# Fitting a minibinder to an acetyltransferase

How does a small helical protein grip a surface where greasy side chains, positive charges and exposed backbone lie close together? It has to bury the nonpolar groups without leaving the polar ones stripped of water and unpartnered. That is our problem on this target, a GNAT family N-acetyltransferase.

Here is the target: MTLHIERSLDPTHEEREAILAPLRVYNAAHAGPAKPEPVALLVRDDHGEILGGLYGRVLDQWLFIELLSVPEQARGQGMGSRLMAMVEELAREKECVGIWLDTFSFQAPAFYTKLGYSEFGHIADYPPGHKRHFFQKRLINLE

And here is our starting binder, 70 residues long: MLTEREELVAIFKSIVERAIRAFDSGENLEEGRRLMEEAARFYEDFVERYGNNEKEMIDAFADLIERYAF

A model of the two together, with the target as the first chain:
């Protein structure tokens, strides 16, 4: 049997699924389904307009925080800390081991450090001229 | 008498306080942003030199971040 490697620079959903299929068999044998579960905390005004919030995904009992935004009108009032407290509660309800996130040189490292997150790595020039920092907080011990 | 480490913590807090005043005034948002960038560089350099930041530095910078960004 002859195999070759082909570049696909704008892969289709079907191409991605074909790559995933062998991993699905392996993962089913070891960890069960690996489908991300999206969650959100929405900041709404009196008219129901979404002005910000938190968006994340639960995968393999870890919650990844993908997006966090606080409307300008709510800044300085502890809204960011409240959103983080609520997502931690949600993660505990879903029996997550922990939460992780990345942030780039937006000067947010102290915010997450104060909330009990620990930096476990960074990548320089991601994007060029800036660092991308990676933080985690364990919510339970698996011993 | 202050150690070098304690003196640097005091300098950092002064930078943060000046940033807060610039932002709270509403008159000089560019100065506030510049001071915040200075604080971020100082914070990173401090961790590089001493391995960790002081609780006072963490608390002060986190307050500035939450006031300005969150």
């Amino acid at each position: 049997m002859t195999l070759h490697i082909e570049r696909s620079l704008d892969p289709t959903h079907e191409e991605r699924e074909a790559i995933l299929a062998p991993l699905r068999v392996y993962n089913a044998a070891h960890a069960g389904p690996a489908k991300p579960e999206p969650v959100a905390l929405l900041v709404r005004d009196d008219h129901g307009e979404i002005l910000g919030g938190l968006y994340g995904r639960v995968l393999d009992q870890w919650l990844f925080i993908e997006l966090l935004s606080v409307p300008e009108q709510a800044r300085g009032q502890g809204m960011g800390s409240r959103l983080m407290a609520m997502v931690e509660e949600l993660a505990r309800e879903k029996e997550c081991v922990g939460i992780w996130l990345d942030t780039f040189s937006f000067q947010a490292p102290a915010f997450y450090t104060k909330l009990g997150y620990s930096e476990f790595g960074h990548i320089a020039d991601y994007p060029p001229g800036h660092k991308r920092h990676f933080f985690q907080k364990r919510l339970i011990n698996l011993e | 008498m202050l150690t070098e480490r304690e003196e640097l913590v005091a300098i950092f807090k002064s930078i943060v306080e000046r940033a807060i005043r610039a932002f709270d005034s509403g008159e000089n948002l560019e100065e506030g942003r510049r001071l915040m960038e200075e604080a971020a560089r100082f914070y990173e350099d401090f961790v590089e030199r001493y391995g960790n930041n002081e609780k006072e530095m963490i608390d002060a910078f986190a307050d500035l971040i939450e006031r300005y960004a969150f």

Every structure and every effect on binding we discuss is computed rather than measured. Each round makes swaps in the template, meaning the best binder so far.

## Round 1

We begin with Tyr43Met/Ile58Asn/Glu66Phe/Phe70Trp, which is predicted to diminish binding. The swaps span helix 2, helix 3 and the binder's tail. Neither this variant nor the starting design docks reliably, so contacts offer no explanation.

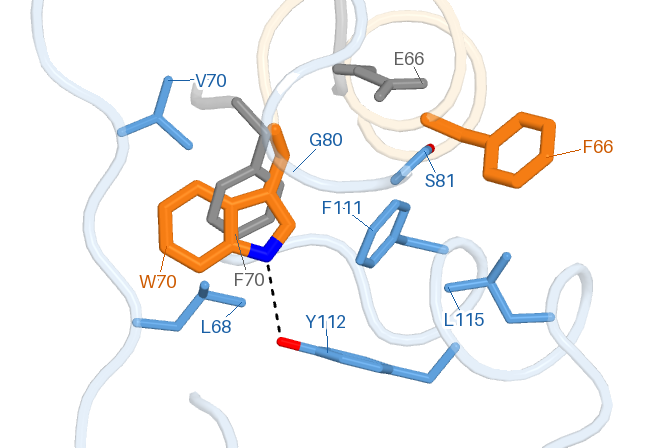
Phe70Trp and Glu66Phe, with old side chains gray, new ones orange, and target residues including Leu68, Val70 and Phe111 blue. Here and below, any dashes link polar atoms that lie close in one sampled model; the discussion ignores those that don't recur across predictions.

## Round 2

Glu44Ser/Phe70Leu leaves predicted binding about the same. We do get a pose to inspect: Ser44, on helix 2, grazes target Lys131, while the terminal Leu70 nestles against target Leu68, Val70 and Phe111 and hydrogen-bonds to Gly80, backbone to backbone. That suggests a hydrophobic berth for the tail, though our template stays unchanged.

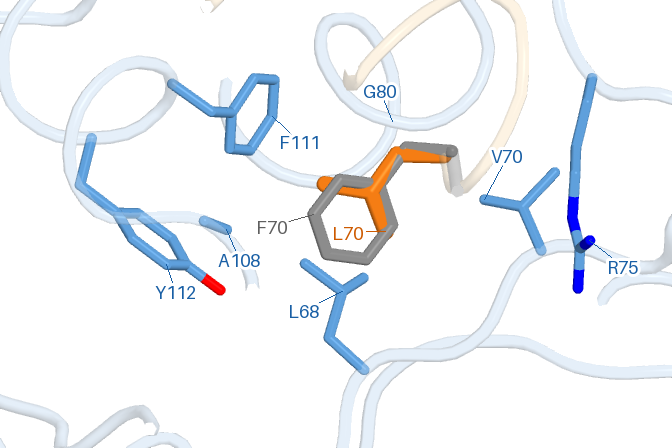
Phe70Leu with target Leu68, Val70, Gly80 and Phe111.

## Round 3

Phe61Ala/Ala62Tyr/Glu66Tyr/Arg67Leu underperforms in silico. It redistributes bulk along helix 3 and removes two charges, but without a trustworthy pose we cannot say which change matters.

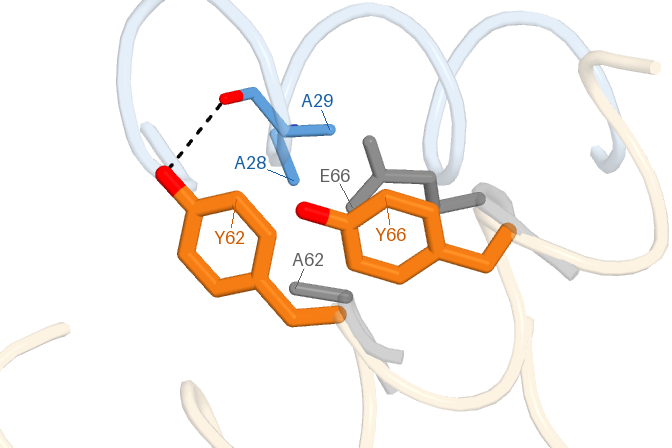
Glu66Tyr and Ala62Tyr with target Ala28 and Ala29, the old binder overlaid on the new pose.

## Round 4

Next comes Glu44Asn/Ile65Ser/Glu66Trp, expected to be a weaker binder. Two acids disappear and a hydrophobic position on helix 3 turns polar. Where these side chains meet the target is uncertain.

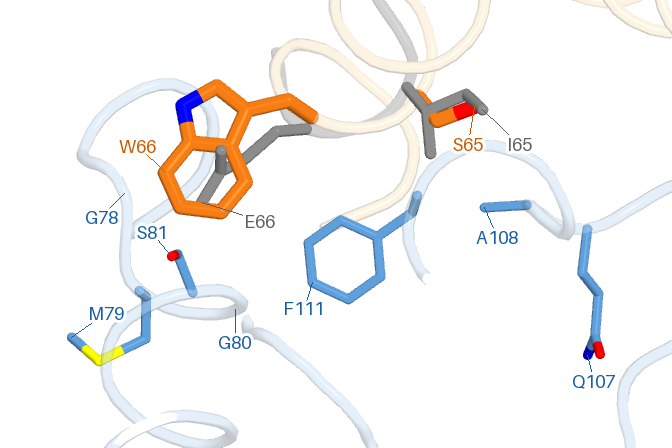
Glu66Trp and Ile65Ser with target Ser81, Ala108 and Phe111.

## Round 5

Glu44Phe/Phe61Tyr/Glu66Lys/Phe70Gly is expected to hurt. Among other things, it reverses a charge on helix 3 and strips the tail of its side chain. Again we have no dependable contacts to read.

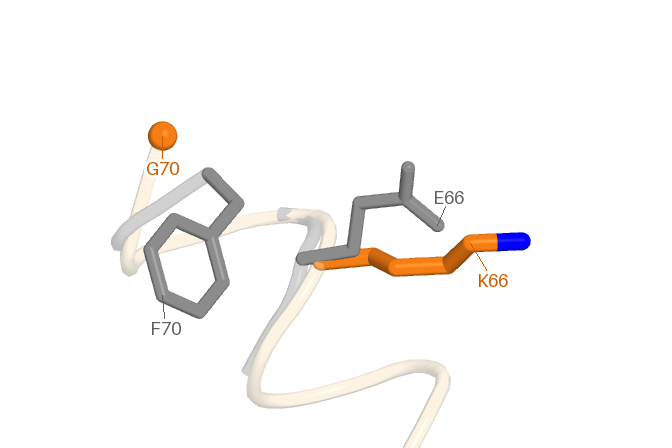
Phe70Gly and Glu66Lys, the old binder overlaid on the new pose, with no target residue near enough to draw.

## Round 6

With Glu44Asn/Tyr68Gly/Phe70Ile, predicted binding falls. Glycine could fray the end of helix 3, but that is a guess from general chemistry, since the docking is unresolved.

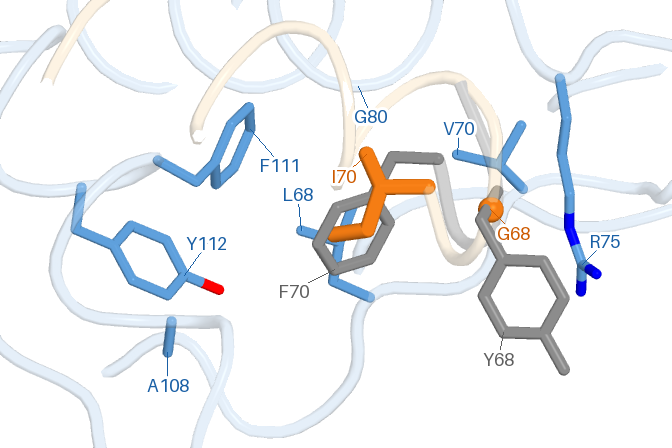
Phe70Ile and Tyr68Gly with target Val70, Arg75 and Phe111.

## Round 7

Phe61Trp/Phe70Val underperforms in silico. A ring on helix 3 grows while the terminal side chain shrinks, and no reliable pose emerges to explain the loss. Our template is still the starting design.

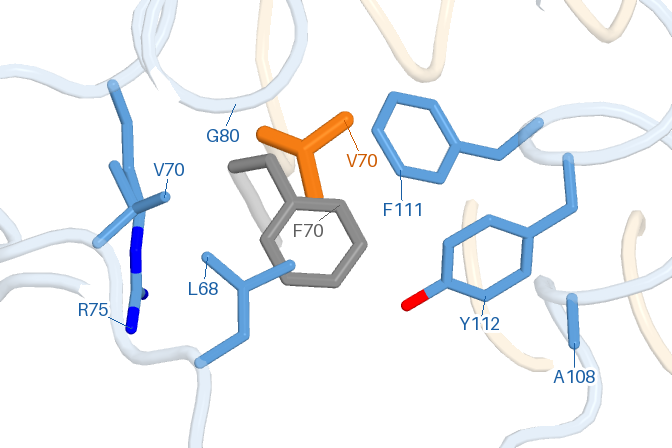
Phe70Val with target Leu68, Val70 and Phe111.

## Round 8

Asn52Pro/Ala69Leu is predicted to boost binding and becomes the template. The binder now has a defined pose. Leu69, at the end of helix 3, rests against target Gln107, and its backbone hydrogen-bonds to target Arg75. Pro52, in the loop before that helix, only brushes target Thr113.

Leucine may add buried surface, and proline may stiffen the loop. Because they arrive together, we cannot divide the credit.

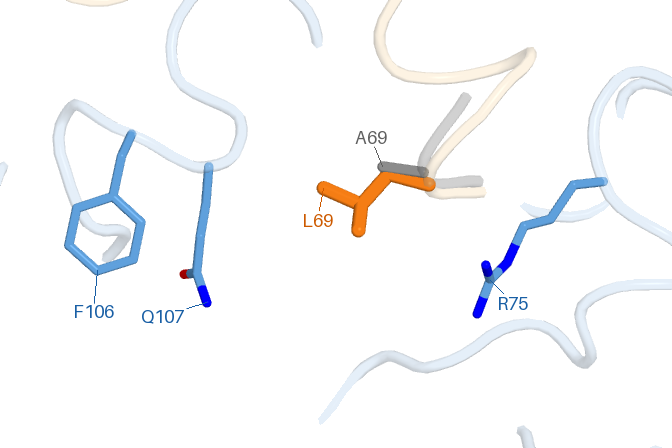
Ala69Leu with target Arg75, Phe106 and Gln107.

## Round 9

Glu44Asn/Phe70Asp is expected to hurt badly. In the template, Glu44 makes a salt bridge with target Lys131 and a hydrogen bond to His133. Binder Phe70 lies among target Leu68, Val70, Ala108 and Phe111, its backbone bonded to that of Gly80.

Asparagine cannot form that salt bridge, and aspartate would be costly to bury among nonpolar groups. Either could explain why the pose becomes unreliable.

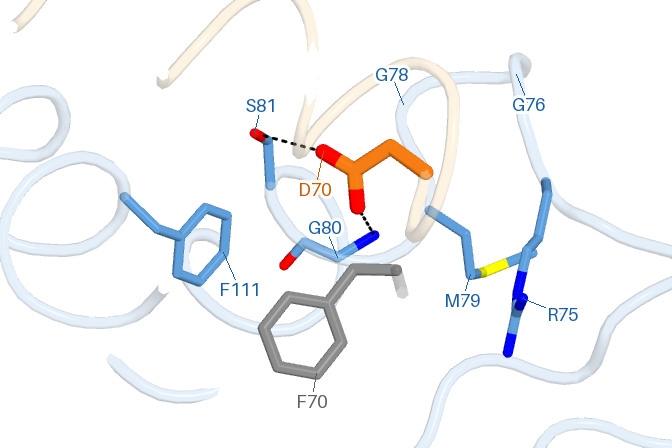
Phe70Asp with target Arg75, Gly80 and Phe111.

## Round 10

Now take Ile58Tyr/Ile65Tyr, which is predicted to diminish binding. Both isoleucines face the target from helix 3: Ile58 meets Thr113 and Lys114, and Ile65 covers Ala108, Ala110 and Phe111. The variant no longer docks convincingly, perhaps because tyrosine is too bulky at one or both positions.

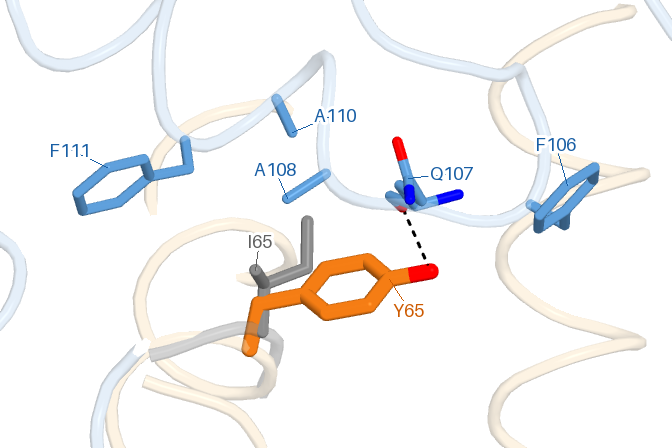
Ile65Tyr with target Ala108, Ala110 and Phe111.

## Round 11

Pro52Thr/Glu66Gln/Arg67Glu/Phe70Tyr is expected to be a much weaker binder. Template Glu66 leans on target Phe111 and hydrogen-bonds to Gly76 and Ser81, whereas binder Pro52 and Arg67 make only glancing contact. The variant has no settled pose. Burying a hydroxyl at binder position 70 may be costly, but we have four suspects.

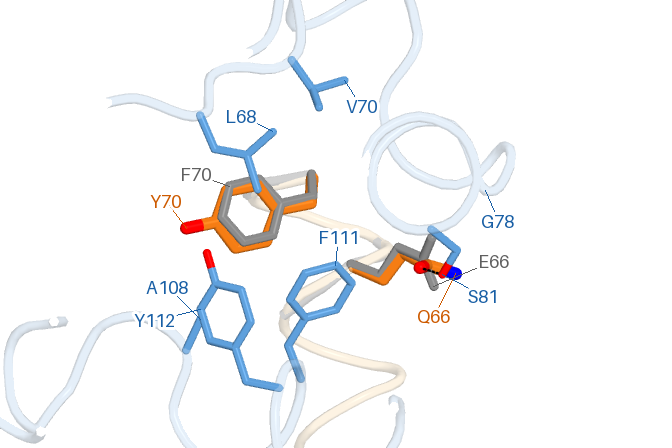
Phe70Tyr and Glu66Gln with target Leu68, Val70, Ser81 and Phe111.

## Round 12

Arg41Ser/Glu48Asp outperforms the template in silico, so we carry both helix 2 swaps forward. Position 41 has no lasting target contact either way. Asp48 keeps the salt bridge to target Lys131 with a shorter side chain, and binder Glu44 gains contact with target Ser105. The helix may sit more snugly, though neither swap is tested alone.

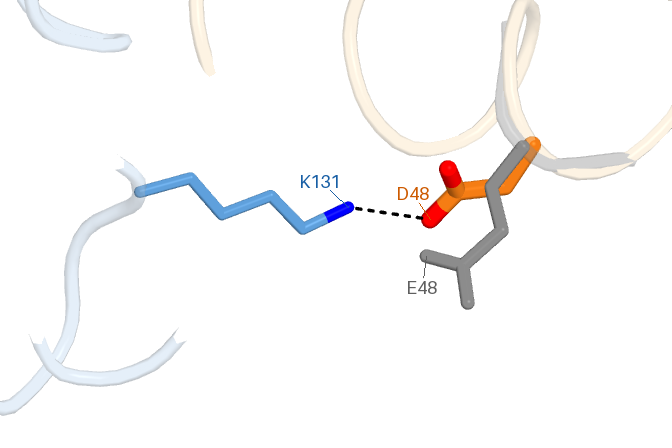
Glu48Asp with target Lys131.

## Round 13

Arg5Glu/Glu17Arg/Met36Arg/Glu54Asn is expected to help, and all four join the template. These positions, in helices 1 and 2 and the following loop, have no steady hold on the target before or after. Meanwhile, binder Glu66 loses its hydrogen bonding to target Ser81, and binder Leu69 its bond to target Arg75. The contacts do not explain this gain.

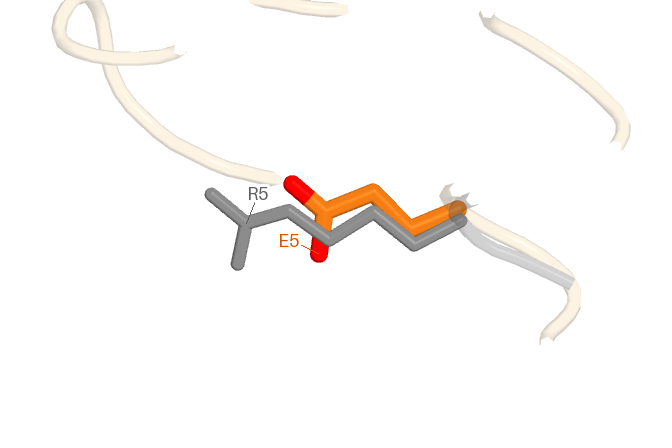
Arg5Glu, with no target residue close enough to draw.

## Round 14

Tyr43Trp/Ile58Val/Ala62Tyr is predicted to diminish binding sharply. Trp43 still touches target Ala110, and Val58 still meets target Thr113 and Lys114. Tyr62 keeps alanine's contact with Lys114 but also reaches target Phe111, which binder Glu66 no longer touches. Lys114 gains a salt bridge with binder Asp59, along with a repulsive neighbor in binder Lys55.

One reading is that a large ring in alanine's place shifts helix 3, although tryptophan could also contribute.

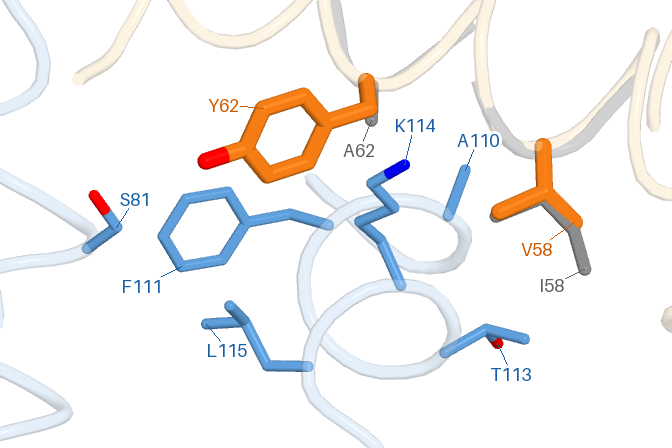
Ala62Tyr and Ile58Val with target Phe111, Thr113 and Lys114.

## Round 15

Glu44Met/Phe61Tyr underperforms by a wide margin in silico. Template Glu44 engages target Ser105, Lys131 and His133, and Phe61 lies on target Ala110; the variant cannot be placed reliably. Methionine has roughly glutamate's length without its charge, so the missing carboxylate is a plausible cause, though the new tyrosine is not excluded.

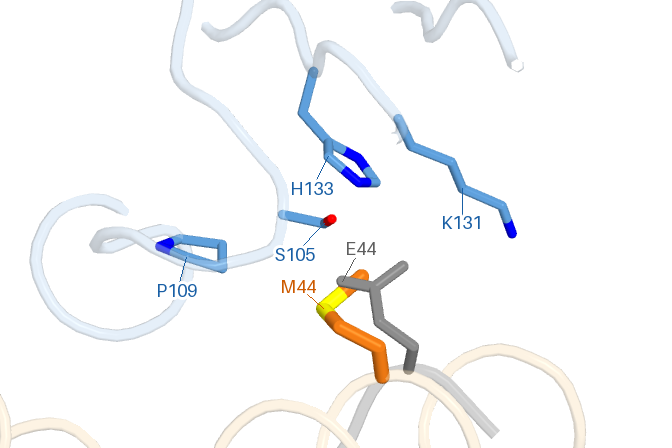
Glu44Met with target Ser105, Lys131 and His133.

## Round 16

Ala22Asn/Ile58Val makes little predicted difference, and the template stands. Position 22, on helix 1, stays out of steady contact, while Val58 preserves the packing against target Thr113 and Lys114. Valine therefore looks an unlikely culprit for round 14.

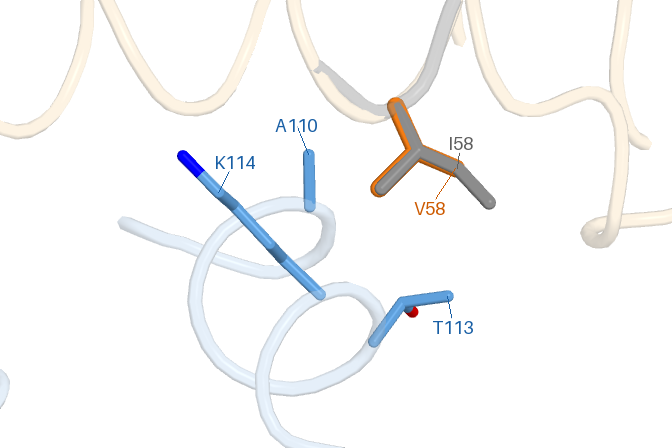
Ile58Val with target Ala110, Thr113 and Lys114.

## Round 17

Phe12His/Ile58Val/Phe61Gln is expected to be a stronger binder and becomes the template. Val58 keeps isoleucine's partners, and Gln61 rests on target Ala110 as phenylalanine did. Position 12, on helix 1, stays off the interface. Since valine appeared neutral before, we suspect one or both polar swaps, but the contacts reveal no mechanism.

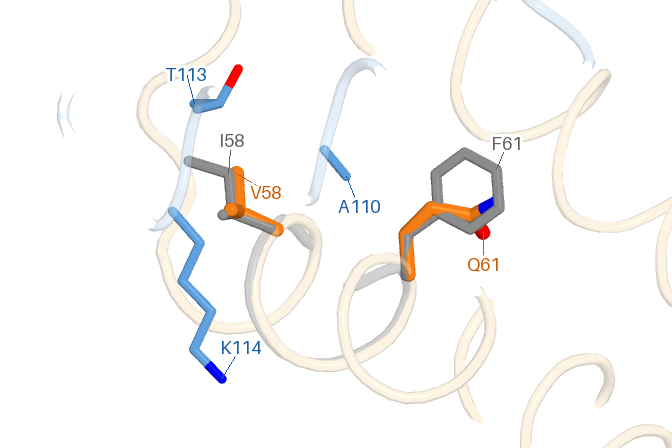
Ile58Val and Phe61Gln with target Ala110, Thr113 and Lys114.

## Round 18

Glu44Asp/Ile65Val/Leu69Gly/Phe70Leu is expected to hurt greatly. Each side chain shrinks, and each gives up target partners. Asp44 keeps the Lys131 salt bridge but loses Ser105 and His133. Val65 loses Ala110, Gly69 loses Gln107, and Leu70 loses Leu68 and Ala108, its backbone bond moving from target Gly80 to Val70.

Binder Glu66 trades its bond with target Gly76 for contacts with Gly78 and Ser81, and binder Tyr68 releases target Arg75. The new contacts apparently cannot repay so many losses.

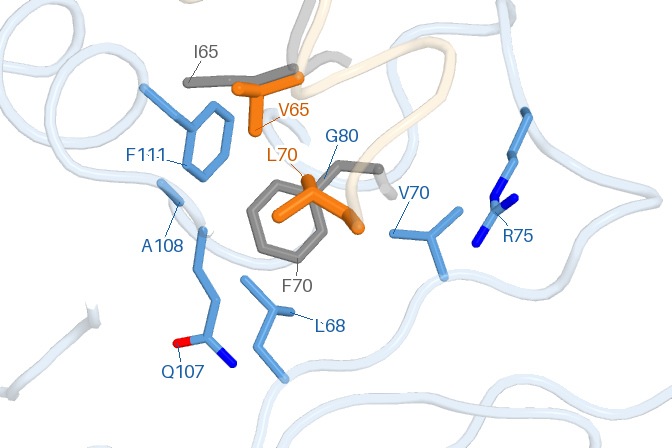
Phe70Leu and Ile65Val with target Leu68, Val70, Ala108 and Phe111.

## What this target wants

The best design comes from round 17. It carries Arg5Glu/Phe12His/Glu17Arg/Met36Arg/Arg41Ser/Glu48Asp/Asn52Pro/Glu54Asn/Ile58Val/Phe61Gln/Ala69Leu, has a confidently modelled interface, and far outperforms the start in silico.

Here is its sequence: MLTEEEELVAIHKSIVRRAIRAFDSGENLEEGRRLREEAASFYEDFVDRYGPNNKEMVDAQADLIERYLF

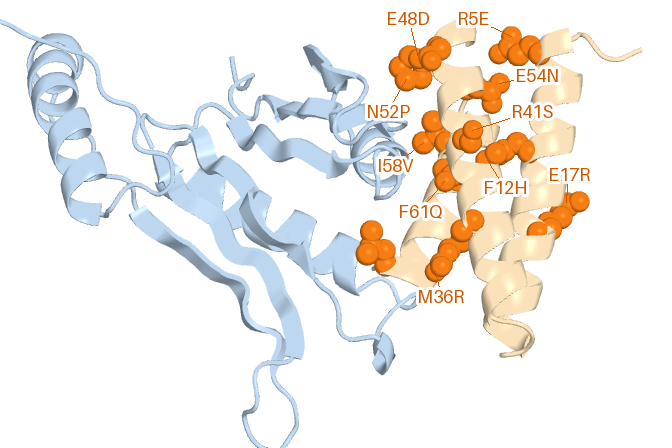
The whole final complex, with the target pale blue, the binder pale orange and side chains that differ from the start as orange spheres.

The predictions favor substantial hydrophobic side chains toward the binder's end: Ile65 on target Ala108, Ala110 and Phe111, Leu69 on target Gln107, and Phe70 among target Leu68, Val70, Ala108 and Phe111. The backbones of binder Glu66, Tyr68 and Phe70 secure this stretch to target Gly76, Arg75 and Gly80, respectively.

On helix 2 they favor acids, with Glu44 and Asp48 pairing with target Lys131, and Glu44 long enough to reach target His133 too. Between these regions, they favor valine or isoleucine at binder position 58 and a small alanine at 62, with Tyr43 and Gln61 against target Ala110.

They disfavor designs that neutralize binder position 44 once its salt bridge is established, crowd 58, 62 or 65 with tyrosine, make 70 polar, or trim several contact side chains at once. Because the swaps always come in groups, each preference remains an inference.